Engineer: The target is preprotein translocase subunit SecB from Oxalobacteraceae: MLQIKPVKFRLKALEIADASDVDLELGDKKLSLSVEALRITDNLVEIALHLRLLHDEGMGMKVNYAVEFEVKNEKVAEFIVTDETLQDTFMQVNAPAIAYPFLRAFVATVCTNSGLNPLMLPPVNFQAMFNARQKNGPVPAQKSAIIEVN

The starting minibinder is: SKLLKPNWSLYYIDDEGDLASVIVVADEYSEEYEEQFKKLLDYIKEKFPDVDPSIFKDKDMGQLALSVVAPDEETADELYDYLKNN

Co-folded model of the target and the binder:
Amino acid sequence: MLQIKPVKFRLKALEIADASDVDLELGDKKLSLSVEALRITDNLVEIALHLRLLHDEGMGMKVNYAVEFEVKNEKVAEFIVTDETLQDTFMQVNAPAIAYPFLRAFVATVCTNSGLNPLMLPPVNFQAMFNARQKNGPVPAQKSAIIEVN
Amino acid sequence: SKLLKPNWSLYYIDDEGDLASVIVVADEYSEEYEEQFKKLLDYIKEKFPDVDPSIFKDKDMGQLALSVVAPDEETADELYDYLKNN
Repeated sequence: MLQIKPVKFRLKALEIADASDVDLELGDKKLSLSVEALRITDNLVEIALHLRLLHDEGMGMKVNYAVEFEVKNEKVAEFIVTDETLQDTFMQVNAPAIAYPFLRAFVATVCTNSGLNPLMLPPVNFQAMFNARQKNGPVPAQKSAIIEVN
Repeated sequence: SKLLKPNWSLYYIDDEGDLASVIVVADEYSEEYEEQFKKLLDYIKEKFPDVDPSIFKDKDMGQLALSVVAPDEETADELYDYLKNN
């Protein structure tokens, strides 16, 4: 059985400016969120949350917020993260669900400290999103694996 | 929108592989809102049979959400526009 433990929280990138000065690529929508899982070392996985947001007051925000997880199997002394590990529900559901509340808090704090009306991101059902990806069959591995490099 | 109460929020979230979600959020949890979300869920499934709606509670924020995962962005866009304008 896999065990995951968050060990590091970090803001990798933040852009906030008038929406006309930020390439949000949102069309007529106000929010886009994607999740990326990357192996850092043999037992360390990064879950990166990529947020693009149009605030009601006309500010655009792009955020790359990440949480690093230590991954263990209590029955394996030197567990090594594999591609199968990255596709497991612990990485695709549990880890994003742990990380997302921190992004929600960060965004609210940025808005409050930037003179913007408070904004609370919506709740996200990562299990439902994972289930949908399984039902729609394979997508290109690069899109579904959330792995930047070979 | 006649389908959504004025104090409910509507969100669109892109996902990988051309998947997208439409989310209706009530900022408080109540039995009345849960029953209303169940009716809305049934209506959405009837109108958009290819989507996957579910209701869940966000205990951290005291919110109730109806999350609808669509098989593609075109379906998600149609659902979003439908809920927004009806």

Analyst: Every structure and every effect on binding here is a computational prediction, not a measurement.

Engineer: The first mutant changes binder A to N at position 65 and D to L at position 77. A65, on strand 4, grazes target P123, while D77, on helix 2, forms a salt bridge with target K29. Should I expect binding to stay intact, or change?

Analyst: Expect it to change, much for the worse. No reliable bound arrangement emerges. Asparagine may be too large or polar beside the proline ring, but the two replacements are not separated here.

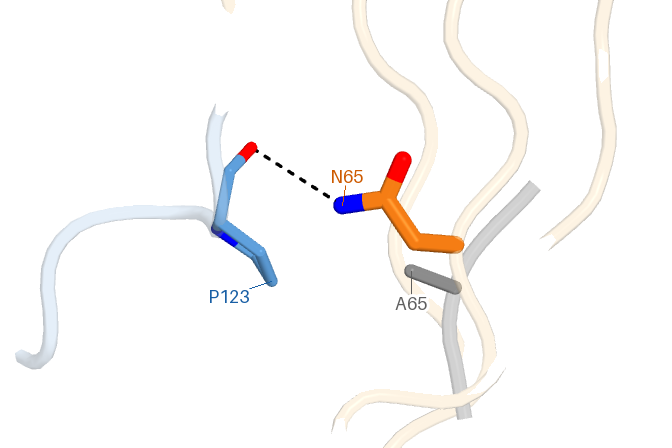
Binder A to N at position 65, with the old side chain gray, the new one orange and target P123 blue. In every panel, a dashed line is a polar contact in that particular model; the description keeps to bonds found in a majority of the models.

Engineer: Does D to G at position 77 alone, removing that bridge to target K29, raise, lower or preserve binding?

Analyst: It is predicted to preserve it. The binder shifts, and glycine makes no lasting contact. The bridge seems dispensable, which casts suspicion on position 65 in the previous mutant. The starting sequence remains the working design.

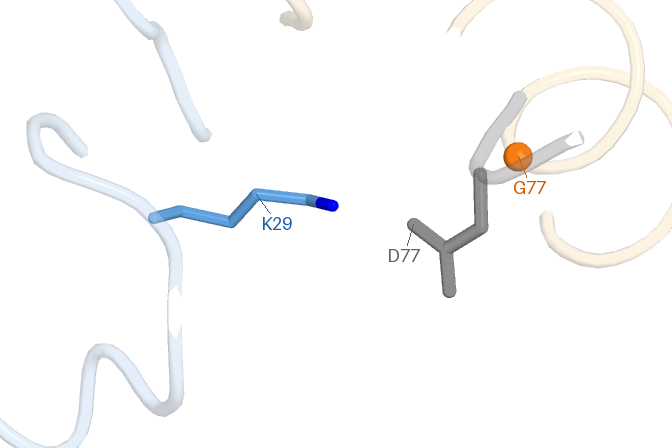
Binder D to G at position 77, with target K29.

Engineer: Binder D58, on strand 3, pairs with target R104 and rests against P123. Does D to E at position 58 leave affinity intact?

Analyst: Yes, predicted affinity is intact. Glutamate keeps both contacts, suggesting that a longer acidic side chain serves equally well. With no gain, it is not kept.

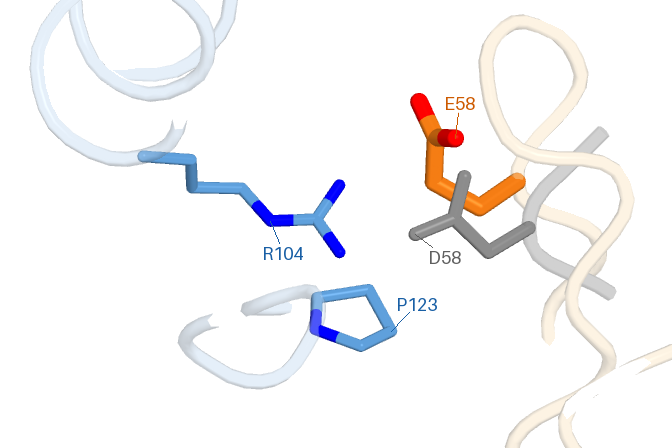
Binder D to E at position 58, with target R104 and P123.

Engineer: What is the expected effect of S to V at position 21, where the binder's strand 2 just brushes target M129?

Analyst: Essentially none is expected. Valine settles against the methionine and the binder shifts, its D60 gaining a salt bridge to target R104 while its D15 loses one to target R133. These changes may cancel out, and serine stays.

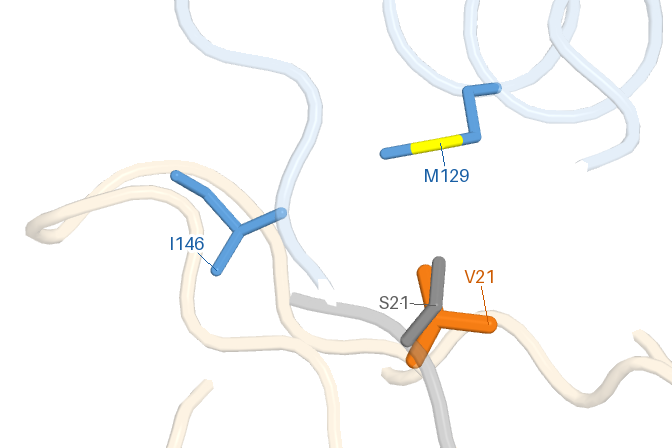
Binder S to V at position 21, with target M129 and I146.

Engineer: Take D to A at position 15 with D to Y at position 58. The former aspartate contacts target M129 and R133, the latter P123 and R104. Is the association less stable?

Analyst: Yes, it is predicted to be less stable, and the binder's placement becomes uncertain. Removing two acidic partners of target arginines is a plausible cause, though neither replacement can be blamed individually.

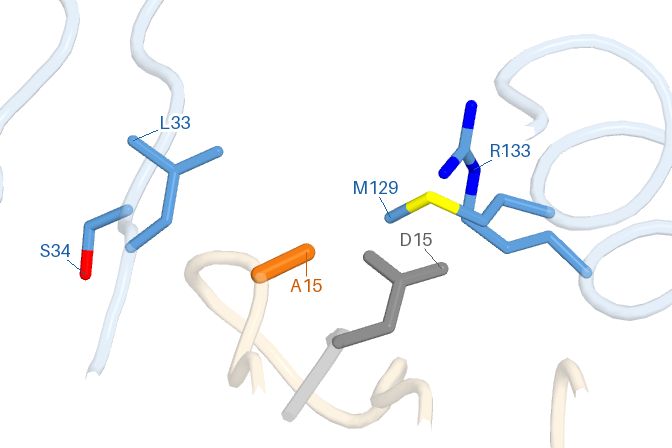
Binder D to A at position 15, with target L33, S34, M129 and R133.

Engineer: Should I expect A to R at position 65, replacing the light contact with target P123, to change binding?

Analyst: Yes, expect a large change for the worse, with no dependable docking. Both mutants that enlarge this alanine fare badly, so there is probably little room between the binder's sheet and the proline.

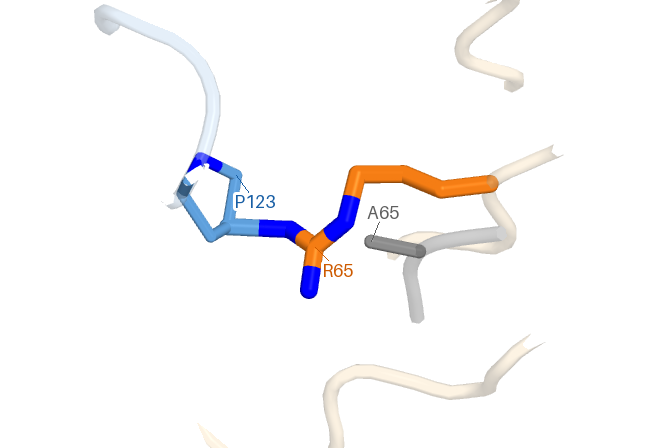
Binder A to R at position 65, with target P123.

Engineer: Binder D81, on helix 2, lies near target D28, another negative charge. Does D to E at position 81 raise, lower or preserve binding?

Analyst: It preserves predicted binding. Glutamate leaves the same charge near target D28, so any repulsion presumably persists. The working design is unchanged.

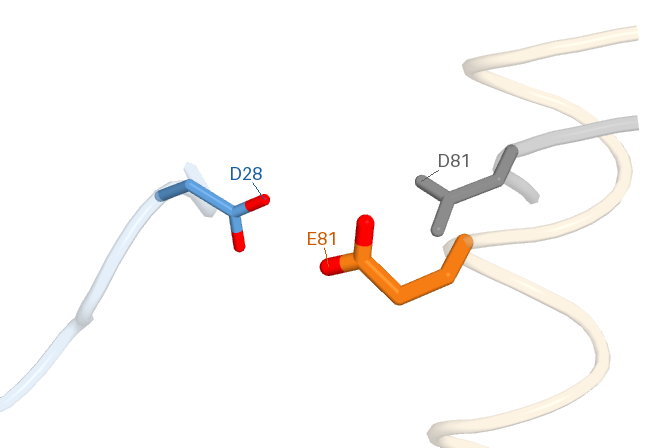
Binder D to E at position 81, with target D28.

Engineer: On strand 1, binder E16 only skims target V35. Does E to L at position 16 leave affinity intact?

Analyst: Yes, computed affinity is about the same. Leucine lies against target S34, but a small polar serine probably offers it little hydrophobic surface. It is not carried forward.

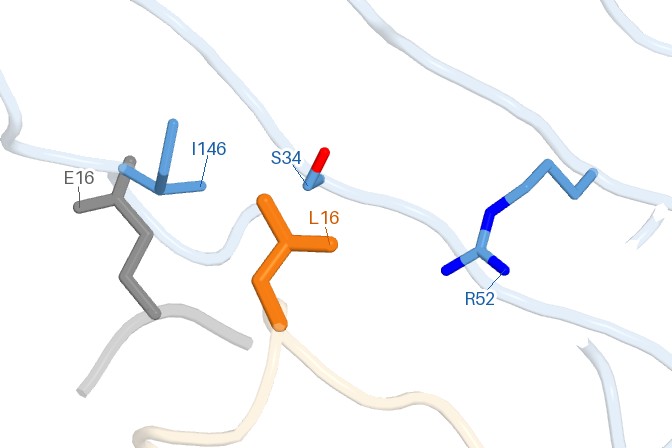
Binder E to L at position 16, with the old binder overlaid on the new pose beside target S34, R52 and I146.

Engineer: Binder V25, on strand 2, sits against target P123. What effect is expected from V to I at position 25?

Analyst: It is expected to diminish binding, and the complex no longer has a trustworthy geometry. Isoleucine adds only one carbon, which suggests that the fit against the proline is already snug.

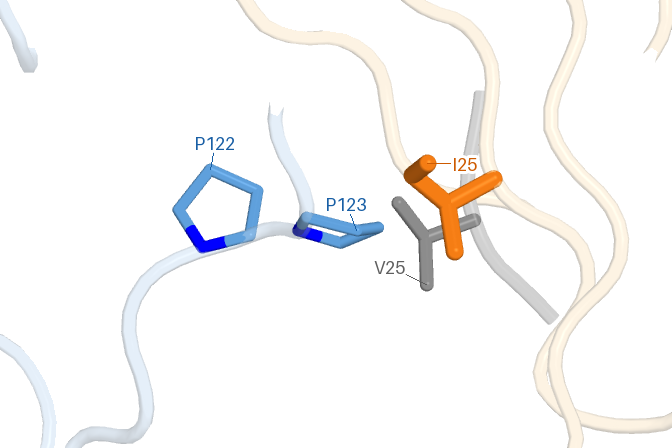
Binder V to I at position 25, with target P122 and P123.

Engineer: Does S to R at position 67, where strand 4 lightly meets target N125, make the association less stable?

Analyst: Yes, far less stable in the prediction. No convincing binding mode remains to inspect, but a long, charged arginine may not fit where serine tucks between the proteins.

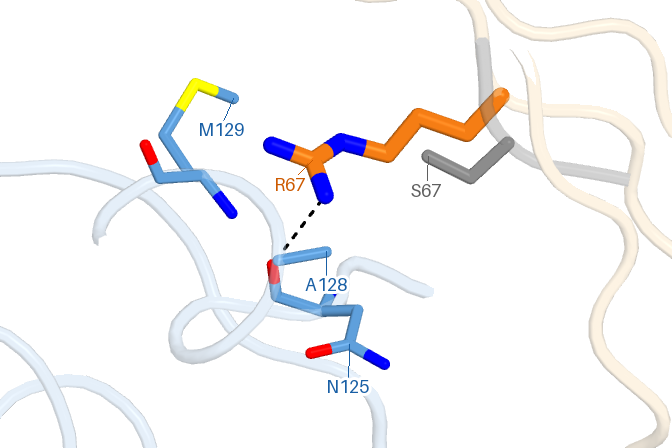
Binder S to R at position 67, with target N125, A128 and M129.

Engineer: Consider Q to F at position 63 with D to R at position 77. Binder Q63, on strand 4, grazes target R104 and P123, and binder D77 pairs with target K29. Should I expect binding to hold or change?

Analyst: Expect it to become much worse, with the binder's position unresolved. Arginine could repel target K29, or the rigid phenyl ring could crowd the interface. This mutant cannot distinguish the two.

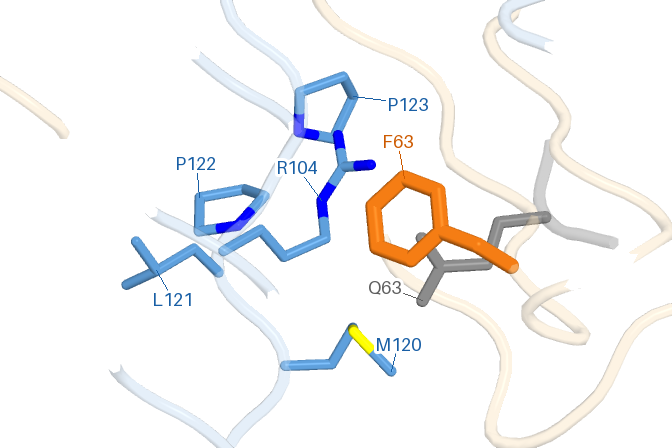
Binder Q to F at position 63, with target R104 and M120 through P123.

Engineer: Binder Y11, on strand 1, leans on target P122. Does Y to W at position 11 raise, lower or preserve binding?

Analyst: It raises predicted binding greatly, and this becomes the working design. Tryptophan reaches target L119 as well as P122, probably because its larger ring covers more of this hydrophobic loop. The binder shifts, bringing its D14 and E73 against target K29, although E73 also approaches the like charge of target D28.

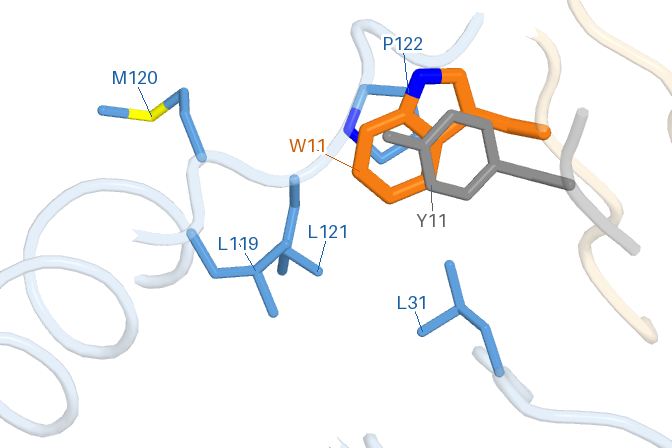
Binder Y to W at position 11, with target L31 and L119 through P122.

Engineer: Binder V69, on strand 4, meets A128 and A132 on a target helix. Does V to I at position 69 leave the new working design's affinity intact?

Analyst: No, predicted affinity drops sharply. Isoleucine still touches both alanines, but binder D15 loses target M129, and binder S54 loses its hydrogen bond to target N125. The extra bulk may wedge the helix away from the sheet.

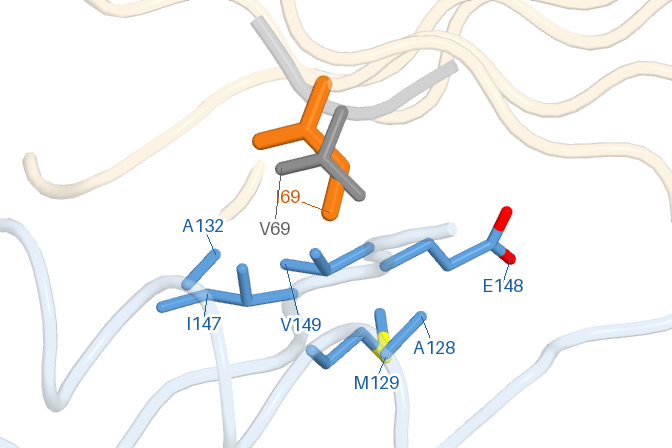
Binder V to I at position 69, with target A128, M129, A132 and I147 through V149.

Engineer: Binder D14 touches target K29 and S32, and forms backbone hydrogen bonds with target L31 and L33. What is the expected effect of D to I at position 14?

Analyst: It is expected to enhance binding, and joins the working design. Those contacts persist, a backbone hydrogen bond to target S32 appears, and binder Q63 settles onto target P123. Beta-branched isoleucine favors strand geometry more than aspartate does, which may steady the pairing between binder and target strands.

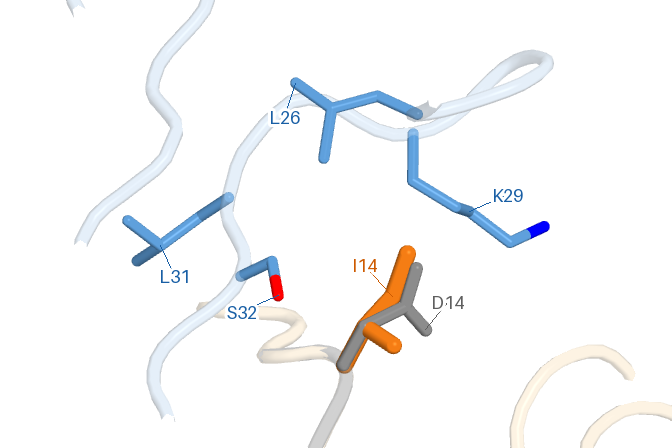
Binder D to I at position 14, with target L26, K29, L31 and S32.

Engineer: Now take I to V at position 14, in that pairing, with L to M at position 19, where strand 2 contacts target A132 and R133. Is the association less stable?

Analyst: No, modelled stability is about the same. Both positions keep their contacts, though binder E73 loses a salt bridge to target K29. Valine is still beta-branched and methionine still hydrophobic, which probably explains the tolerance. Neither is adopted.

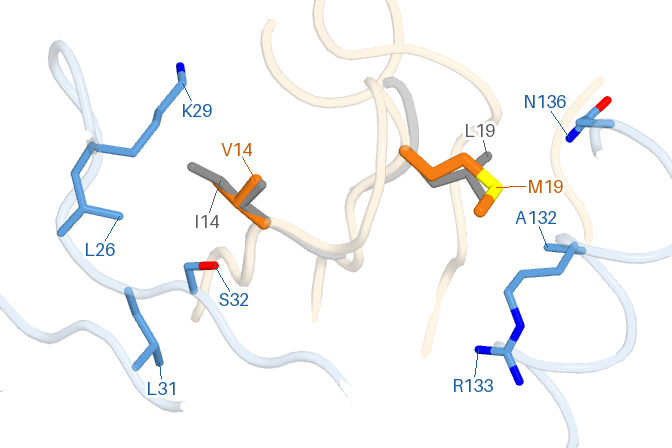
Binder I to V at position 14 and L to M at position 19, with target L26, K29, L31, S32, A132, R133 and N136.

Engineer: Binder S54, on strand 3, hydrogen-bonds to target N125, while binder D58 engages target R104 and P123. Should I expect S to L at position 54 with D to W at position 58 to change binding?

Analyst: Yes, predicted binding is far worse. Leucine instead meets target A145 and I147, and tryptophan touches target P123 and V149. Binder V25 loses target P123, and binder F56 loses target V124. New contacts with the target's tail apparently cannot replace the hydrogen bond, salt bridge and central packing, though each replacement's share is unknown.

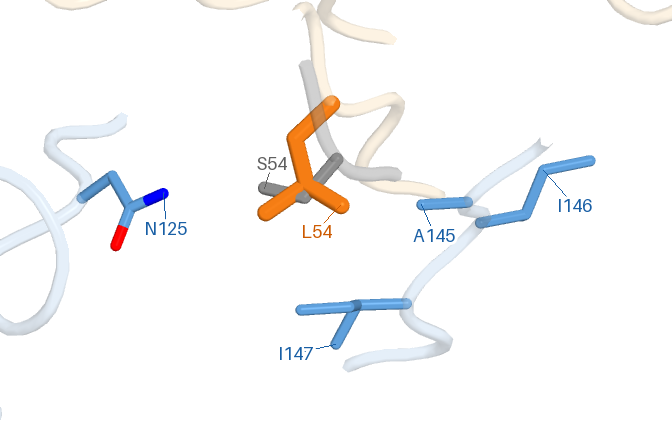
Binder S to L at position 54, with target N125, A145, I146 and I147.

Engineer: Binder Q63 now hydrogen-bonds to target R104 and touches P123, while binder P71, in a loop, has no consistent partner. Does Q to R at position 63 with P to K at position 71 raise, lower or preserve binding?

Analyst: It raises predicted binding, and both enter the working design. Arginine holds no stable contact and lysine only brushes target N136, so their own contacts do not explain the gain. It may be indirect: binder W11 gains target L31, binder I14 gains target L26, and binder D60 forms a salt bridge with target R104.

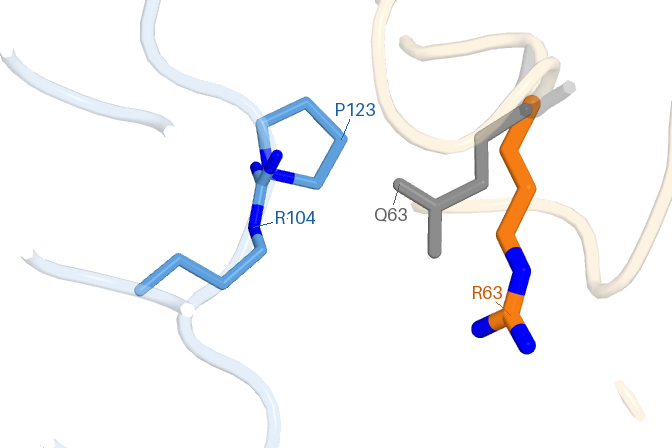
Binder Q to R at position 63, with target R104 and P123.

Engineer: Besides that bridge, binder loop residue D60 touches target P101, and binder S54 still bonds to target N125. Does S to E at position 54 with D to S at position 60 leave affinity intact?

Analyst: No, predicted affinity drops. Glutamate keeps the bond to target N125, but serine offers target R104 only a hydrogen bond. The binder shifts, its M61 leaves target P123, and its R63 bonds to the backbone of target L121 while nearing the positive R104. Poorer charge pairing may be responsible, though position 54 could contribute.

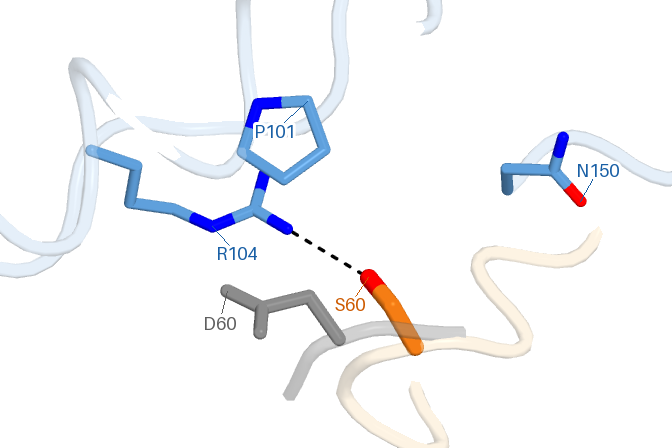
Binder D to S at position 60, with target P101, R104 and N150.

Engineer: What is the expected effect of V to L at position 25 with D to V at position 60? The old residues contact target P123 and target P101 and R104, respectively.

Analyst: They are expected to diminish binding. Leucine retains target P123, but valine touches target N150 in place of P101 and R104. Binder M61 loses target R104 and P123, and binder E16 loses a salt bridge to target R133. Both lost charge at 60 and extra bulk at 25 would fit the earlier mutants.

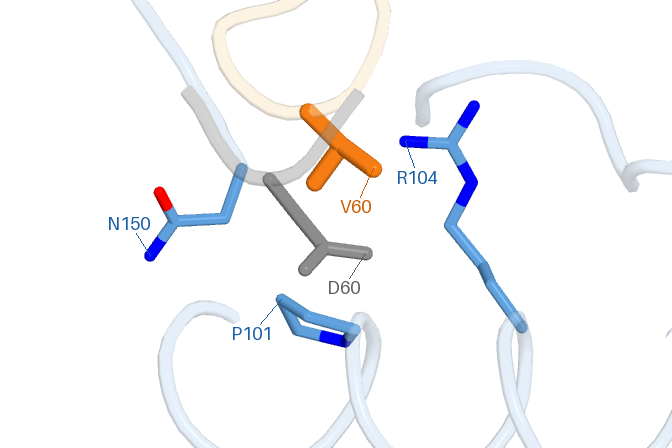
Binder D to V at position 60, with target P101, R104 and N150.

Engineer: Which design comes out best overall?

Analyst: The one carrying Y to W at position 11, D to I at position 14, Q to R at position 63 and P to K at position 71. Its predicted binding is far better than the starting design's, and its interface is confidently modelled.

Its sequence is: SKLLKPNWSLWYIIDEGDLASVIVVADEYSEEYEEQFKKLLDYIKEKFPDVDPSIFKDKDMGRLALSVVAKDEETADELYDYLKNN

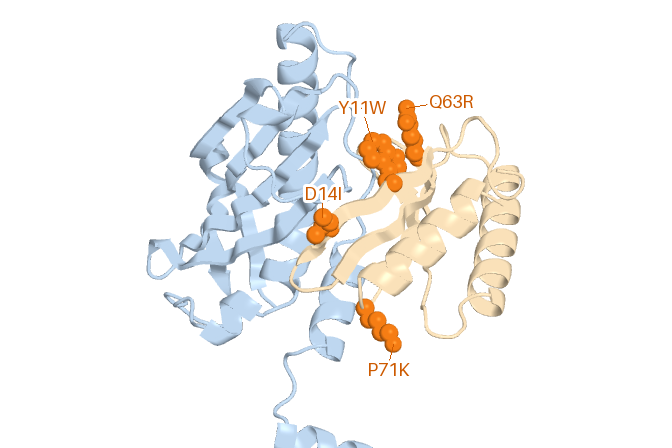
The final complex, with the target pale blue, the binder pale orange and side chains that differ from the start as orange spheres.

Engineer: What does this target want from a binder?

Analyst: The predictions favor a large aromatic at binder position 11, covering target L31, L119 and P122, and a beta-branched hydrophobic residue at binder position 14, pairing with the target strand from L31 to L33. Around target R104 they favor acids at binder positions 58 and 60, with aspartate or glutamate serving at 58, although the evidence for needing those charges comes from paired replacements. Binder R63 and K71 are likewise supported only as a pair.

The favored interface also keeps a hydrogen-bonding side chain at binder position 54 for target N125, a hydrophobic one at binder position 19 against the target helix, and binder F56 and M61 against target P123. The salt bridge from binder D77 appears optional.

The predictions disfavor added bulk where the binder's sheet meets target P123, N125 and the following helix. Keep valine at binder positions 25 and 69, alanine at 65 and serine at 67. At either valine, even one extra carbon is predicted to weaken binding.